A binder at this site faced a mixed chemical problem: an exposed strand whose backbone offered hydrogen bonds, nonpolar side chains along that strand, and a neighboring helix carrying both positive and negative charges. The target was the ring-hydroxylating dioxygenase subunit beta from Pseudomonadota. Every structure here was predicted, and every judgment of binding was computed from those structures, not measured.

The target sequence was: MRVLKERVEAFLYEEGELADRHAYSEWLALWAEDGRYWLPCNDDDAAPENHVALIYENYTGLEDRVRRLSTGYAHTQSPQTRVVRVIGNIRVAEIGEGLVEAKSVFNITAFRRNVMENFAARVVHHLRPIGGGFKIVRKTVYLVNNDGYMNNMTFLI

The starting design, a 64-residue minibinder, was: SFRRVIRAMFRFERRFGLPVAATQFGDGELLATVVYRDEDSRFYSYSRRDLVRQIVEFARKVLS

Backbone model:
Amino acid sequence: MRVLKERVEAFLYEEGELADRHAYSEWLALWAEDGRYWLPCNDDDAAPENHVALIYENYTGLEDRVRRLSTGYAHTQSPQTRVVRVIGNIRVAEIGEGLVEAKSVFNITAFRRNVMENFAARVVHHLRPIGGGFKIVRKTVYLVNNDGYMNNMTFLI
Amino acid sequence: SFRRVIRAMFRFERRFGLPVAATQFGDGELLATVVYRDEDSRFYSYSRRDLVRQIVEFARKVLS
């Protein structure tokens, strides 16, 4: 019998593997149609009422991002970024409205054109249980780098 | 540079009080997303100055 935390962990590991493989269609399928993807910018306190973001996308925006990542690879001078991530420090709570909150840490190694970069983030998922699985209703990514995103994102976080 | 785009977004947000996001795609095209009354408006340009002009015009129109 699987407990809620084990089910959430399996989901986060699946999402991470899809993102690392650039499995854009499968990754997008994890999202609820009312989902919101948010990477707040850390330059001036990222409170919701003081909202500057590197990414703030509803489902239509996610579709556009996925399409551009697919075609941007075809139009770039560089090969597709090789990515692996470690997901840890997972804490799970039920938060009302039938939603599950998962707090975690991502440590991402990305390699492109002989440059290795590291991205670290605290990540919050708000998940809607559906059948034996989940859909992402919100994903918020707090990057450690607080002076903003300097490069095109060539992979999914 | 993209840092200049982000600084412009902070100035925009402080000036108009509207949530804004910005990203740059692989071909250099910029996207700004401005949120007003729970609706996302998207603005595209290859130029930071033109992008800022578009979002300022939008903000002036909807906040008038």
């Amino acid at each position: 019998m699987r407990v809620l935390k084990e089910r959430v962990e399996a989901f986060l590991y699946e999402e991470g593997e899809l993102a690392d493989r650039h499995a854009y269609s499968e990754w997008l399928a994890l999202w609820a149609e009312d989902g919101r993807y948010w990477l707040p910018c850390n330059d001036d306190d990222a409170a919701p009422e003081n909202h500057v973001a590197l990414i703030y996308e509803n489902y239509t925006g996610l579709e556009d991002r996925v399409r551009r990542l697919s075609t941007g690879y075809a139009h770039t001078q560089s090969p597709q970024t090789r990515v692996v991530r470690v997901i840890g420090n997972i804490r799970v709570a039920e938060i009302g409205e039938g939603l599950v909150e998962a707090k975690s840490v991502f440590n991402i190694t990305a390699f492109r054109r002989n440059v290795m970069e590291n991205f670290a983030a605290r990540v919050v998922h708000h998940l809607r249980p559906i059948g034996g699985g989940f859909k992402i209703v919100r994903k918020t990514v707090y990057l450690v780098n607080n002076d903003g995103y300097m490069n095109n994102m060539t992979f999914l976080i | 540079s993209f840092r200049r785009v982000i600084r412009a977004m902070f100035r925009f947000e402080r000036r108009f009080g509207l949530p804004v996001a910005a990203t740059q795609f692989g071909d250099g095209e910029l996207l700004a997303t401005v949120v007003y009354r729970d609706e996302d408006s998207r603005f595209y340009s290859y130029s930071r100055r033109d992008l800022v002009r578009q979002i300022v015009e939008f903000a002036r129109k909807v906040l008038s």

The binder's first strand paired with target H51 and A53, its first helix covered target V52 and L54, and its sheet reached target D64 and R68. Each candidate was made from the best design so far, the template.

The first candidate combined F25W and D40N. In the binder's sheet, F25 had rested against target R68, and D40 had formed a salt bridge with target R36. Predicted binding showed essentially no change, and the template stayed. W25 spread across target R65, R68 and L69, and N40 hydrogen-bonded to target Y56 and E57, apparently without net benefit.

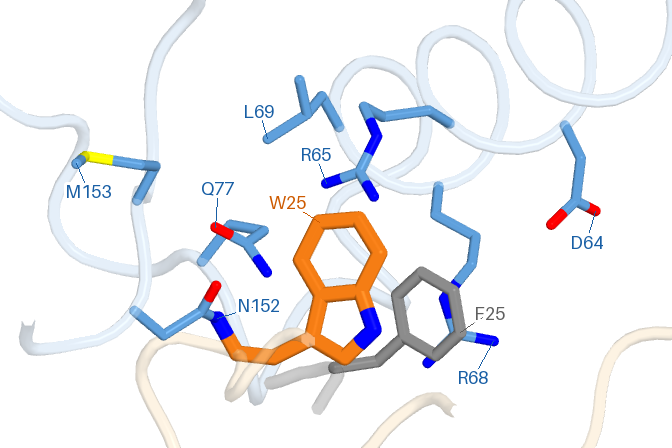
F25W is shown near target R65, R68 and L69, with the old side chain gray, the new one orange and target residues blue. Each close-up shows one of several predicted models, with close polar atoms joined by dashes; some don't hold up in repeat predictions, and the text doesn't count them.

Next came F10K and E13Y in the first helix, where F10 had touched target C41 and V52, and E13 target N50 and V52. Computed affinity stayed about level, so neither was kept. K10 retained only target V52, while Y13 hydrogen-bonded to the backbone of target N50. A loss and a gain may have canceled.

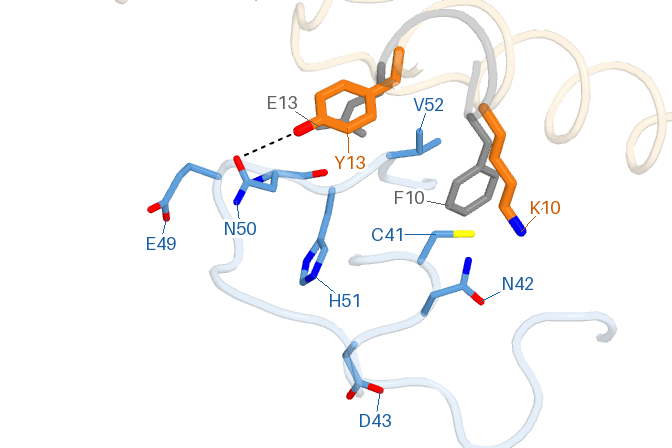
F10K and E13Y appear beside target C41, N50 and V52.

E13Y returned with R42W, at a third-strand arginine that had only grazed target G61. Modelled engagement likely intensified, and this became the template. Y13 lay against target H51 and V52, W42 covered target T60 and G61, and binder T23 gained a hydrogen bond to target R65. A flat ring plausibly suited the surface left open by glycine, though neither substitution was tested alone.

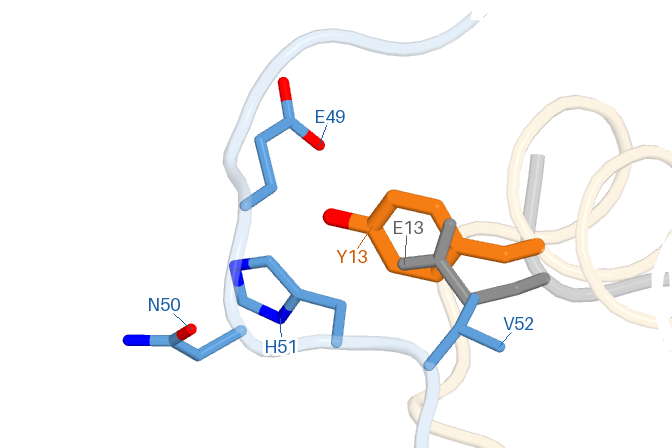
E13Y appears beside target N50, H51 and V52.

F10L and D27K changed a ring that had contacted target C41, D43 and V52, and a loop residue that had skimmed target R68 and T76. The prediction was a large regression from the template. The binder shifted, with L10 scarcely reaching target V52 and K27 brushing target G72 and T76. Lost packing or added positive charge near an arginine could have contributed.

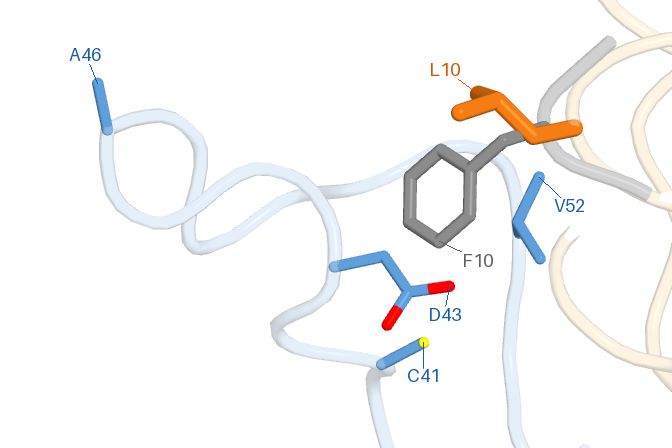
F10L is drawn with target C41, D43 and V52.

Another candidate joined F10V, A22W and D40A. F10 had covered that same patch, A22 had paired with the backbone of target A53, and D40 with the charge of target R36. Predicted affinity fell sharply. No reliable binding arrangement emerged, perhaps because tryptophan crowded the paired strands.

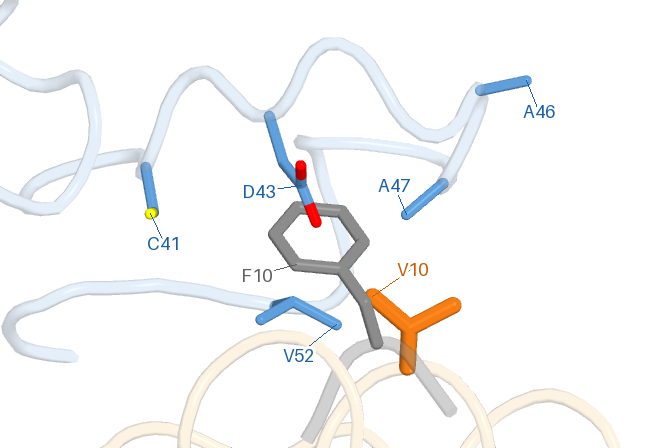
F10V is shown with target C41, D43 and V52.

R3M and V20R replaced a helix residue that had brushed target G148 and a strand residue whose backbone had bonded to target H51 and A53. Modelled engagement likely faded a great deal. The binder could not be placed with confidence; a long, charged side chain may have disturbed the pairing.

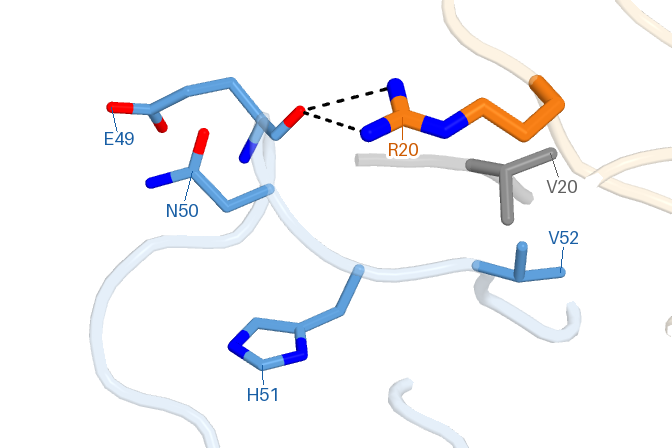
V20R appears near target H51 and V52.

R3N, A22V and W42F came together. R3 had grazed target G148, A22 had paired with target A53, and W42 had covered target T60 and G61. This was a large predicted regression. V22 kept its pairing, but N3 made no lasting contact, F42 touched only target G61, and binder I6 left target L54. Thinner packing was a possible cause.

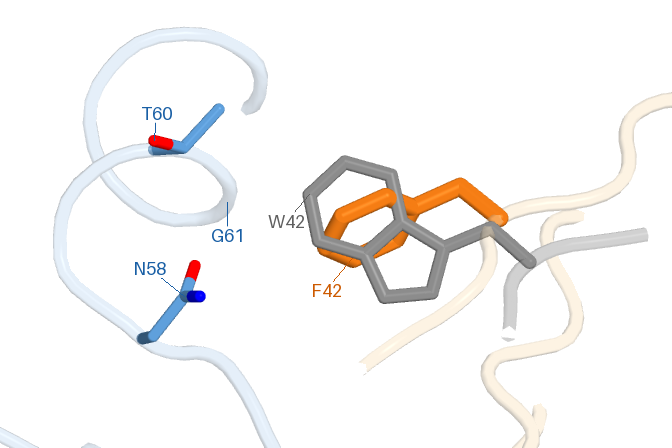
W42F is drawn with target N58, T60 and G61.

I6R, F25L and D40T altered residues that had met target L54, R68 and R36, respectively. Computed affinity fell steeply, and no dependable complex was found. Putting a charge against the nonpolar target L54 was one plausible cost.

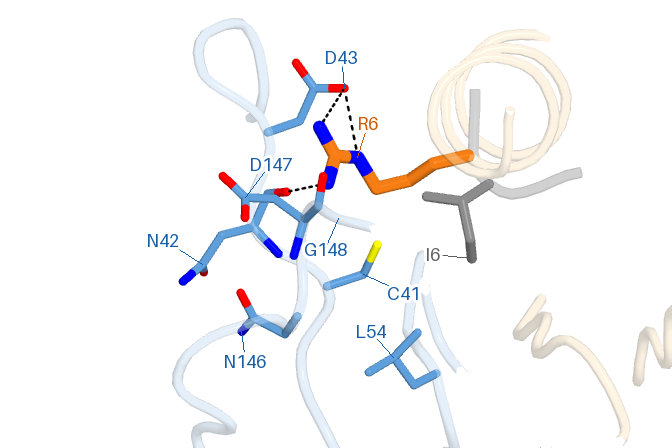
I6R is shown among target C41, L54 and G148.

Y13F and Q24L changed the tyrosine against target H51 and V52, and a first-strand glutamine lightly touching target N151, N152 and M153. Predicted engagement likely faded severely. The binder's position became uncertain, so the contacts could not reveal whether either lost polar group mattered.

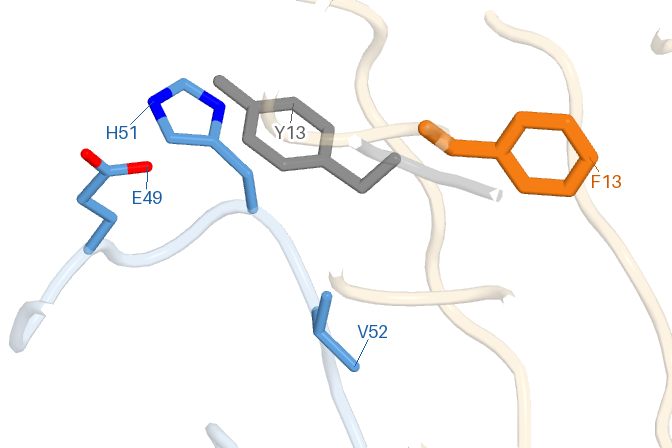
Y13F is overlaid on the template's pose near target H51 and V52.

Then came A22E, D27S and E29D. A22 had paired with target A53, D27 had skimmed target R68 and T76, and second-strand E29 had formed a salt bridge with target R68. The computed result was a large regression, without a trustworthy placement. The shorter aspartate may have reached poorly, or glutamate may have crowded the strand.

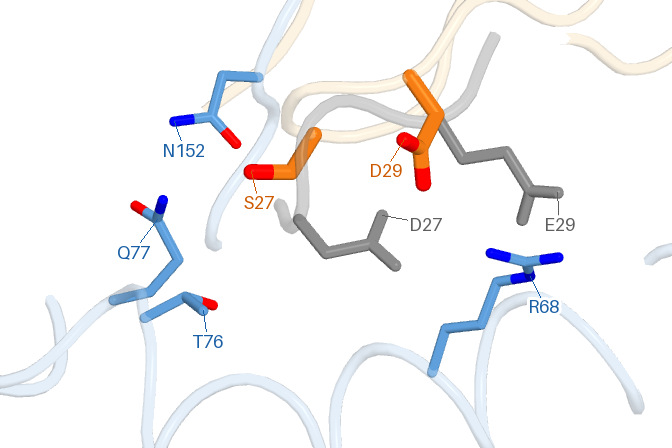
E29D and D27S are overlaid on the template's pose near target R68 and T76.

P19S and E29R replaced a loop proline resting on target H51 and that same partner of target R68. Expected affinity dropped far below the template's. No convincing arrangement appeared, possibly because an attraction had become a repulsion between arginines.

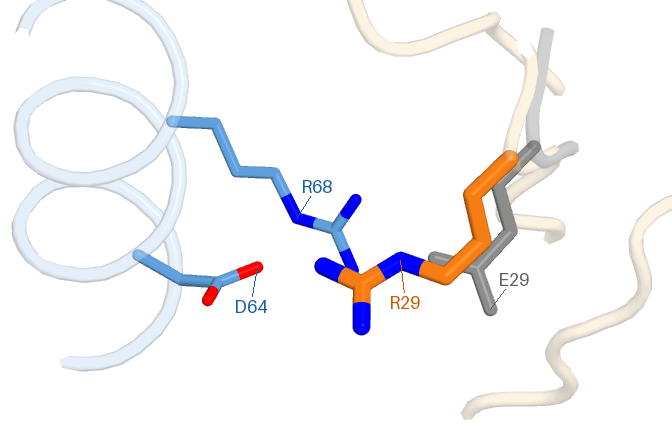
E29R is laid onto the template's pose beside target D64 and R68.

F2Y and T33W enlarged a helix residue lying against target G148, M150 and N151, and a second-strand residue just reaching target Y56. Modelled engagement likely weakened greatly. The docking was unreliable, leaving a buried hydroxyl or an oversized ring as guesses only.

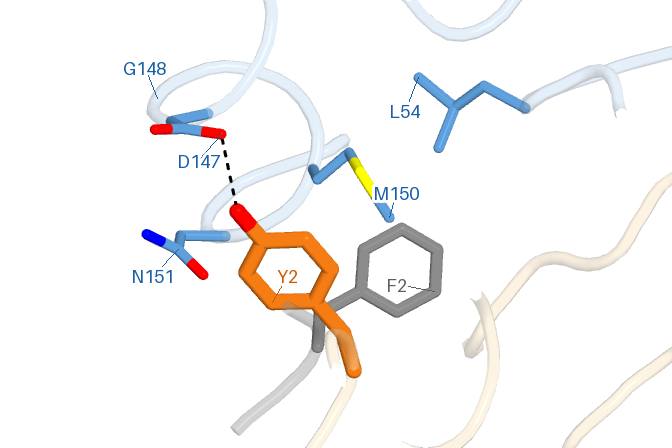
F2Y appears with target G148, M150 and N151.

I6L, L31K and D40L followed. I6 had touched target L54, second-strand L31 had grazed target E57, and D40 had paired with target R36. This was a predicted improvement and became the template. L6 contacted target L54 and G148, K31 formed salt bridges with target E57 and D64 despite nearby R65, and L40 settled against target Y56, E57 and N58. Binder Q24 also gained backbone pairing with target M153. Charge matching and nonpolar burial may both have helped.

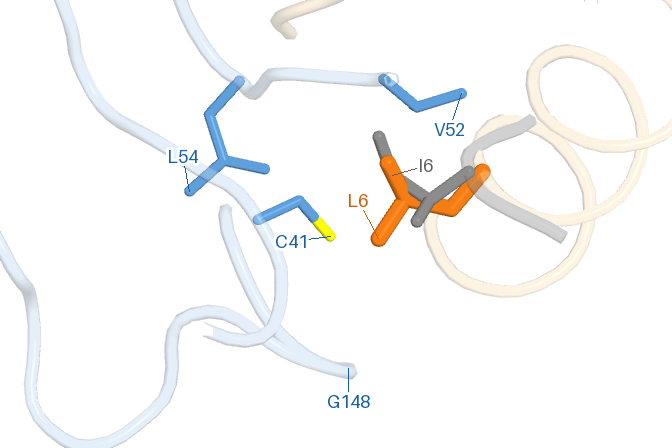
I6L is drawn with target V52, L54 and G148.

V20A and D27E changed the valine paired with target H51 and A53, and an aspartate that by now formed a salt bridge with target R68. Predicted affinity fell. A20 kept its backbone bonds, E27 turned to target S78, R112 and R113, and binder T23 lost its hydrogen bond to target R65. The new contacts apparently did not repay the losses.

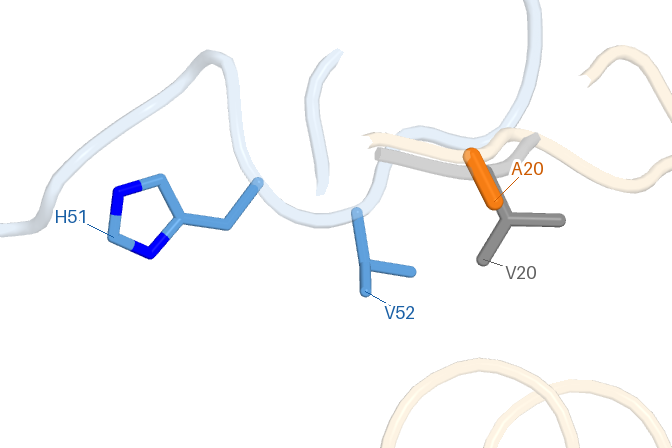
V20A is shown beside target H51 and V52.

E39K in the third strand and Q54R in the second helix replaced residues with no persistent target contact. Modelled engagement likely intensified, and both entered the template. Neither new side chain held a contact either, but binder R3 regained a salt bridge with target D147, and binder F2 and Q24 met target N151. The effect was perhaps electrostatic; local contacts did not explain it.

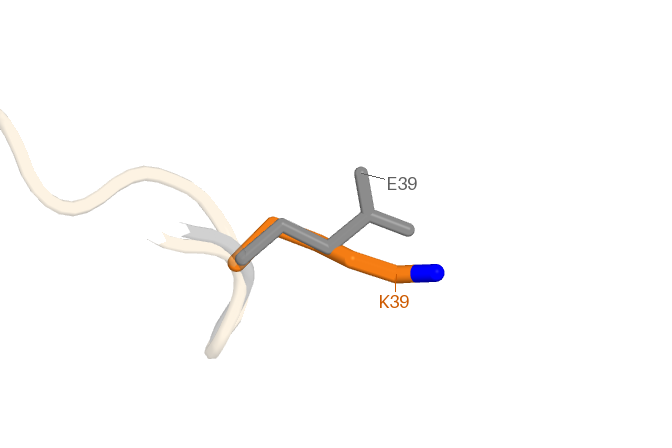
E39K is shown with no target residue close enough to draw.

V20A, A22L and K31R altered the residues paired with the backbone of target H51, A53 and L54, and the lysine bridging target E57 and D64. The prediction was a large regression. A20 and R31 preserved their contacts, but L22 lost its bond to target L54, and binder Q24 lost its pairing with target M153. Bulk at binder position 22 may have distorted the strand.

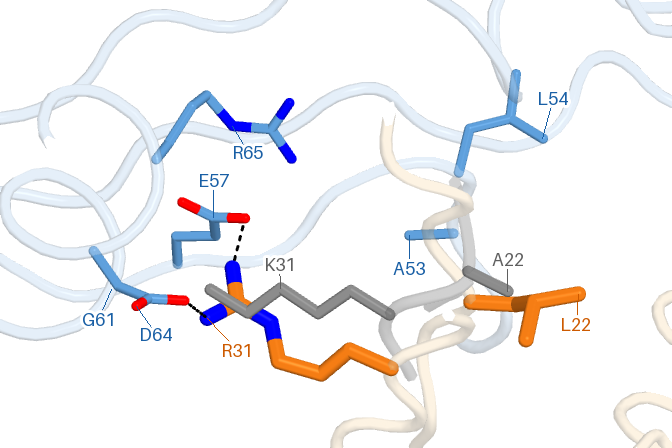
K31R and A22L appear with target A53, L54, E57 and D64.

T23P came with E29D. T23 had touched target L54 and I55 and hydrogen-bonded to target R65, while E29 had held target R68. Computed affinity fell drastically, with no credible binding geometry. Proline lacks a backbone NH and could have disrupted the strand, although the shortened acid was also suspect.

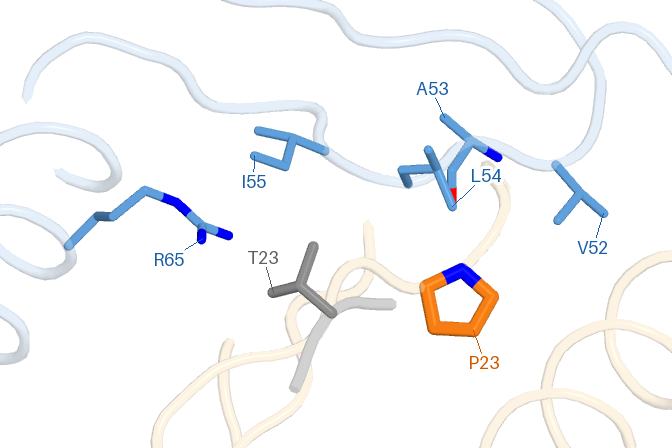
T23P is overlaid on the template's pose near target L54, I55 and R65.

A22R and Y44F changed the alanine paired with target A53 and L54, and a third-strand tyrosine that had hydrogen-bonded to target D64 and leaned on target R68. Predicted engagement likely faded dramatically. No secure placement remained, and either strand crowding or the missing hydroxyl could have been responsible.

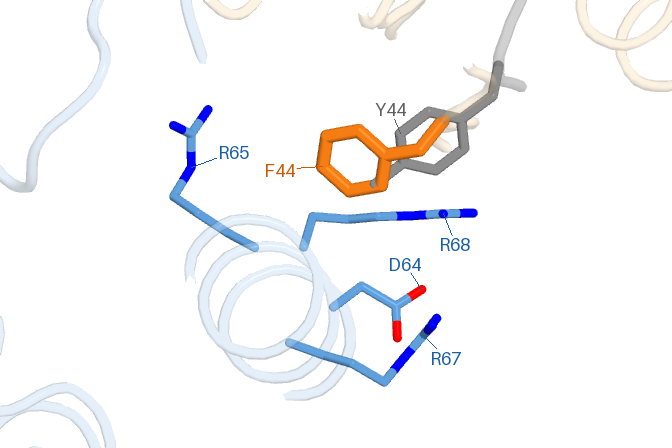
Y44F is drawn with target D64, R67 and R68.

The best design therefore carried I6L, E13Y, L31K, E39K, D40L, R42W and Q54R. It was predicted to bind far better than the start, through a confidently modelled interface.

Its sequence was: SFRRVLRAMFRFYRRFGLPVAATQFGDGELKATVVYRDKLSWFYSYSRRDLVRRIVEFARKVLS

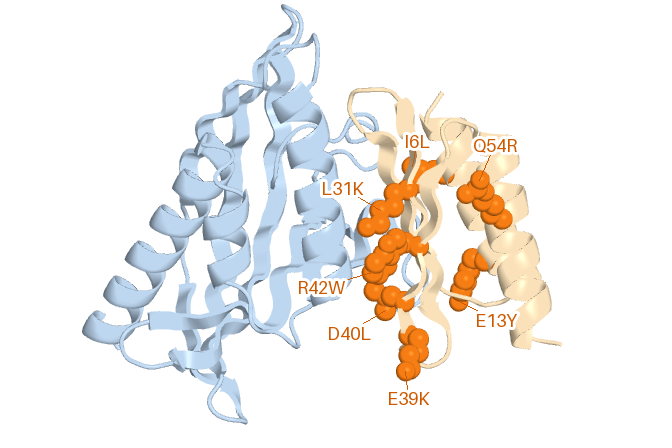
The final complex is shown with the target pale blue, the binder pale orange and the side chains that differ from the start as orange spheres.

The predictions favored an intact binder strand from V20 to Q24, paired with target H51, A53, L54 and M153, with small alanine at position 22 and T23 reaching target R65. Beside it they favored nonpolar and aromatic helix residues, binder F2, L6, F10 and Y13, over target V52 and L54. In the sheet, they favored leucine at 40 against target Y56, tryptophan at 42 over target G61, and an aromatic ring at 25 against target R68. Polar partners completed the fit: binder R3 with target D147, binder D27 and E29 with target R68, binder K31 with target E57 and D64, and binder Y44 with target D64. Added positive charge at binder positions 39 and 54 was favored as a pair.

The predictions disfavored candidates that enlarged binder A22, replaced V20, put proline in the pairing strand, shortened or reversed the acid at 29, charged position 6, or traded F10 for a smaller aliphatic residue. Because substitutions always came in groups, each of these preferences remained an inference.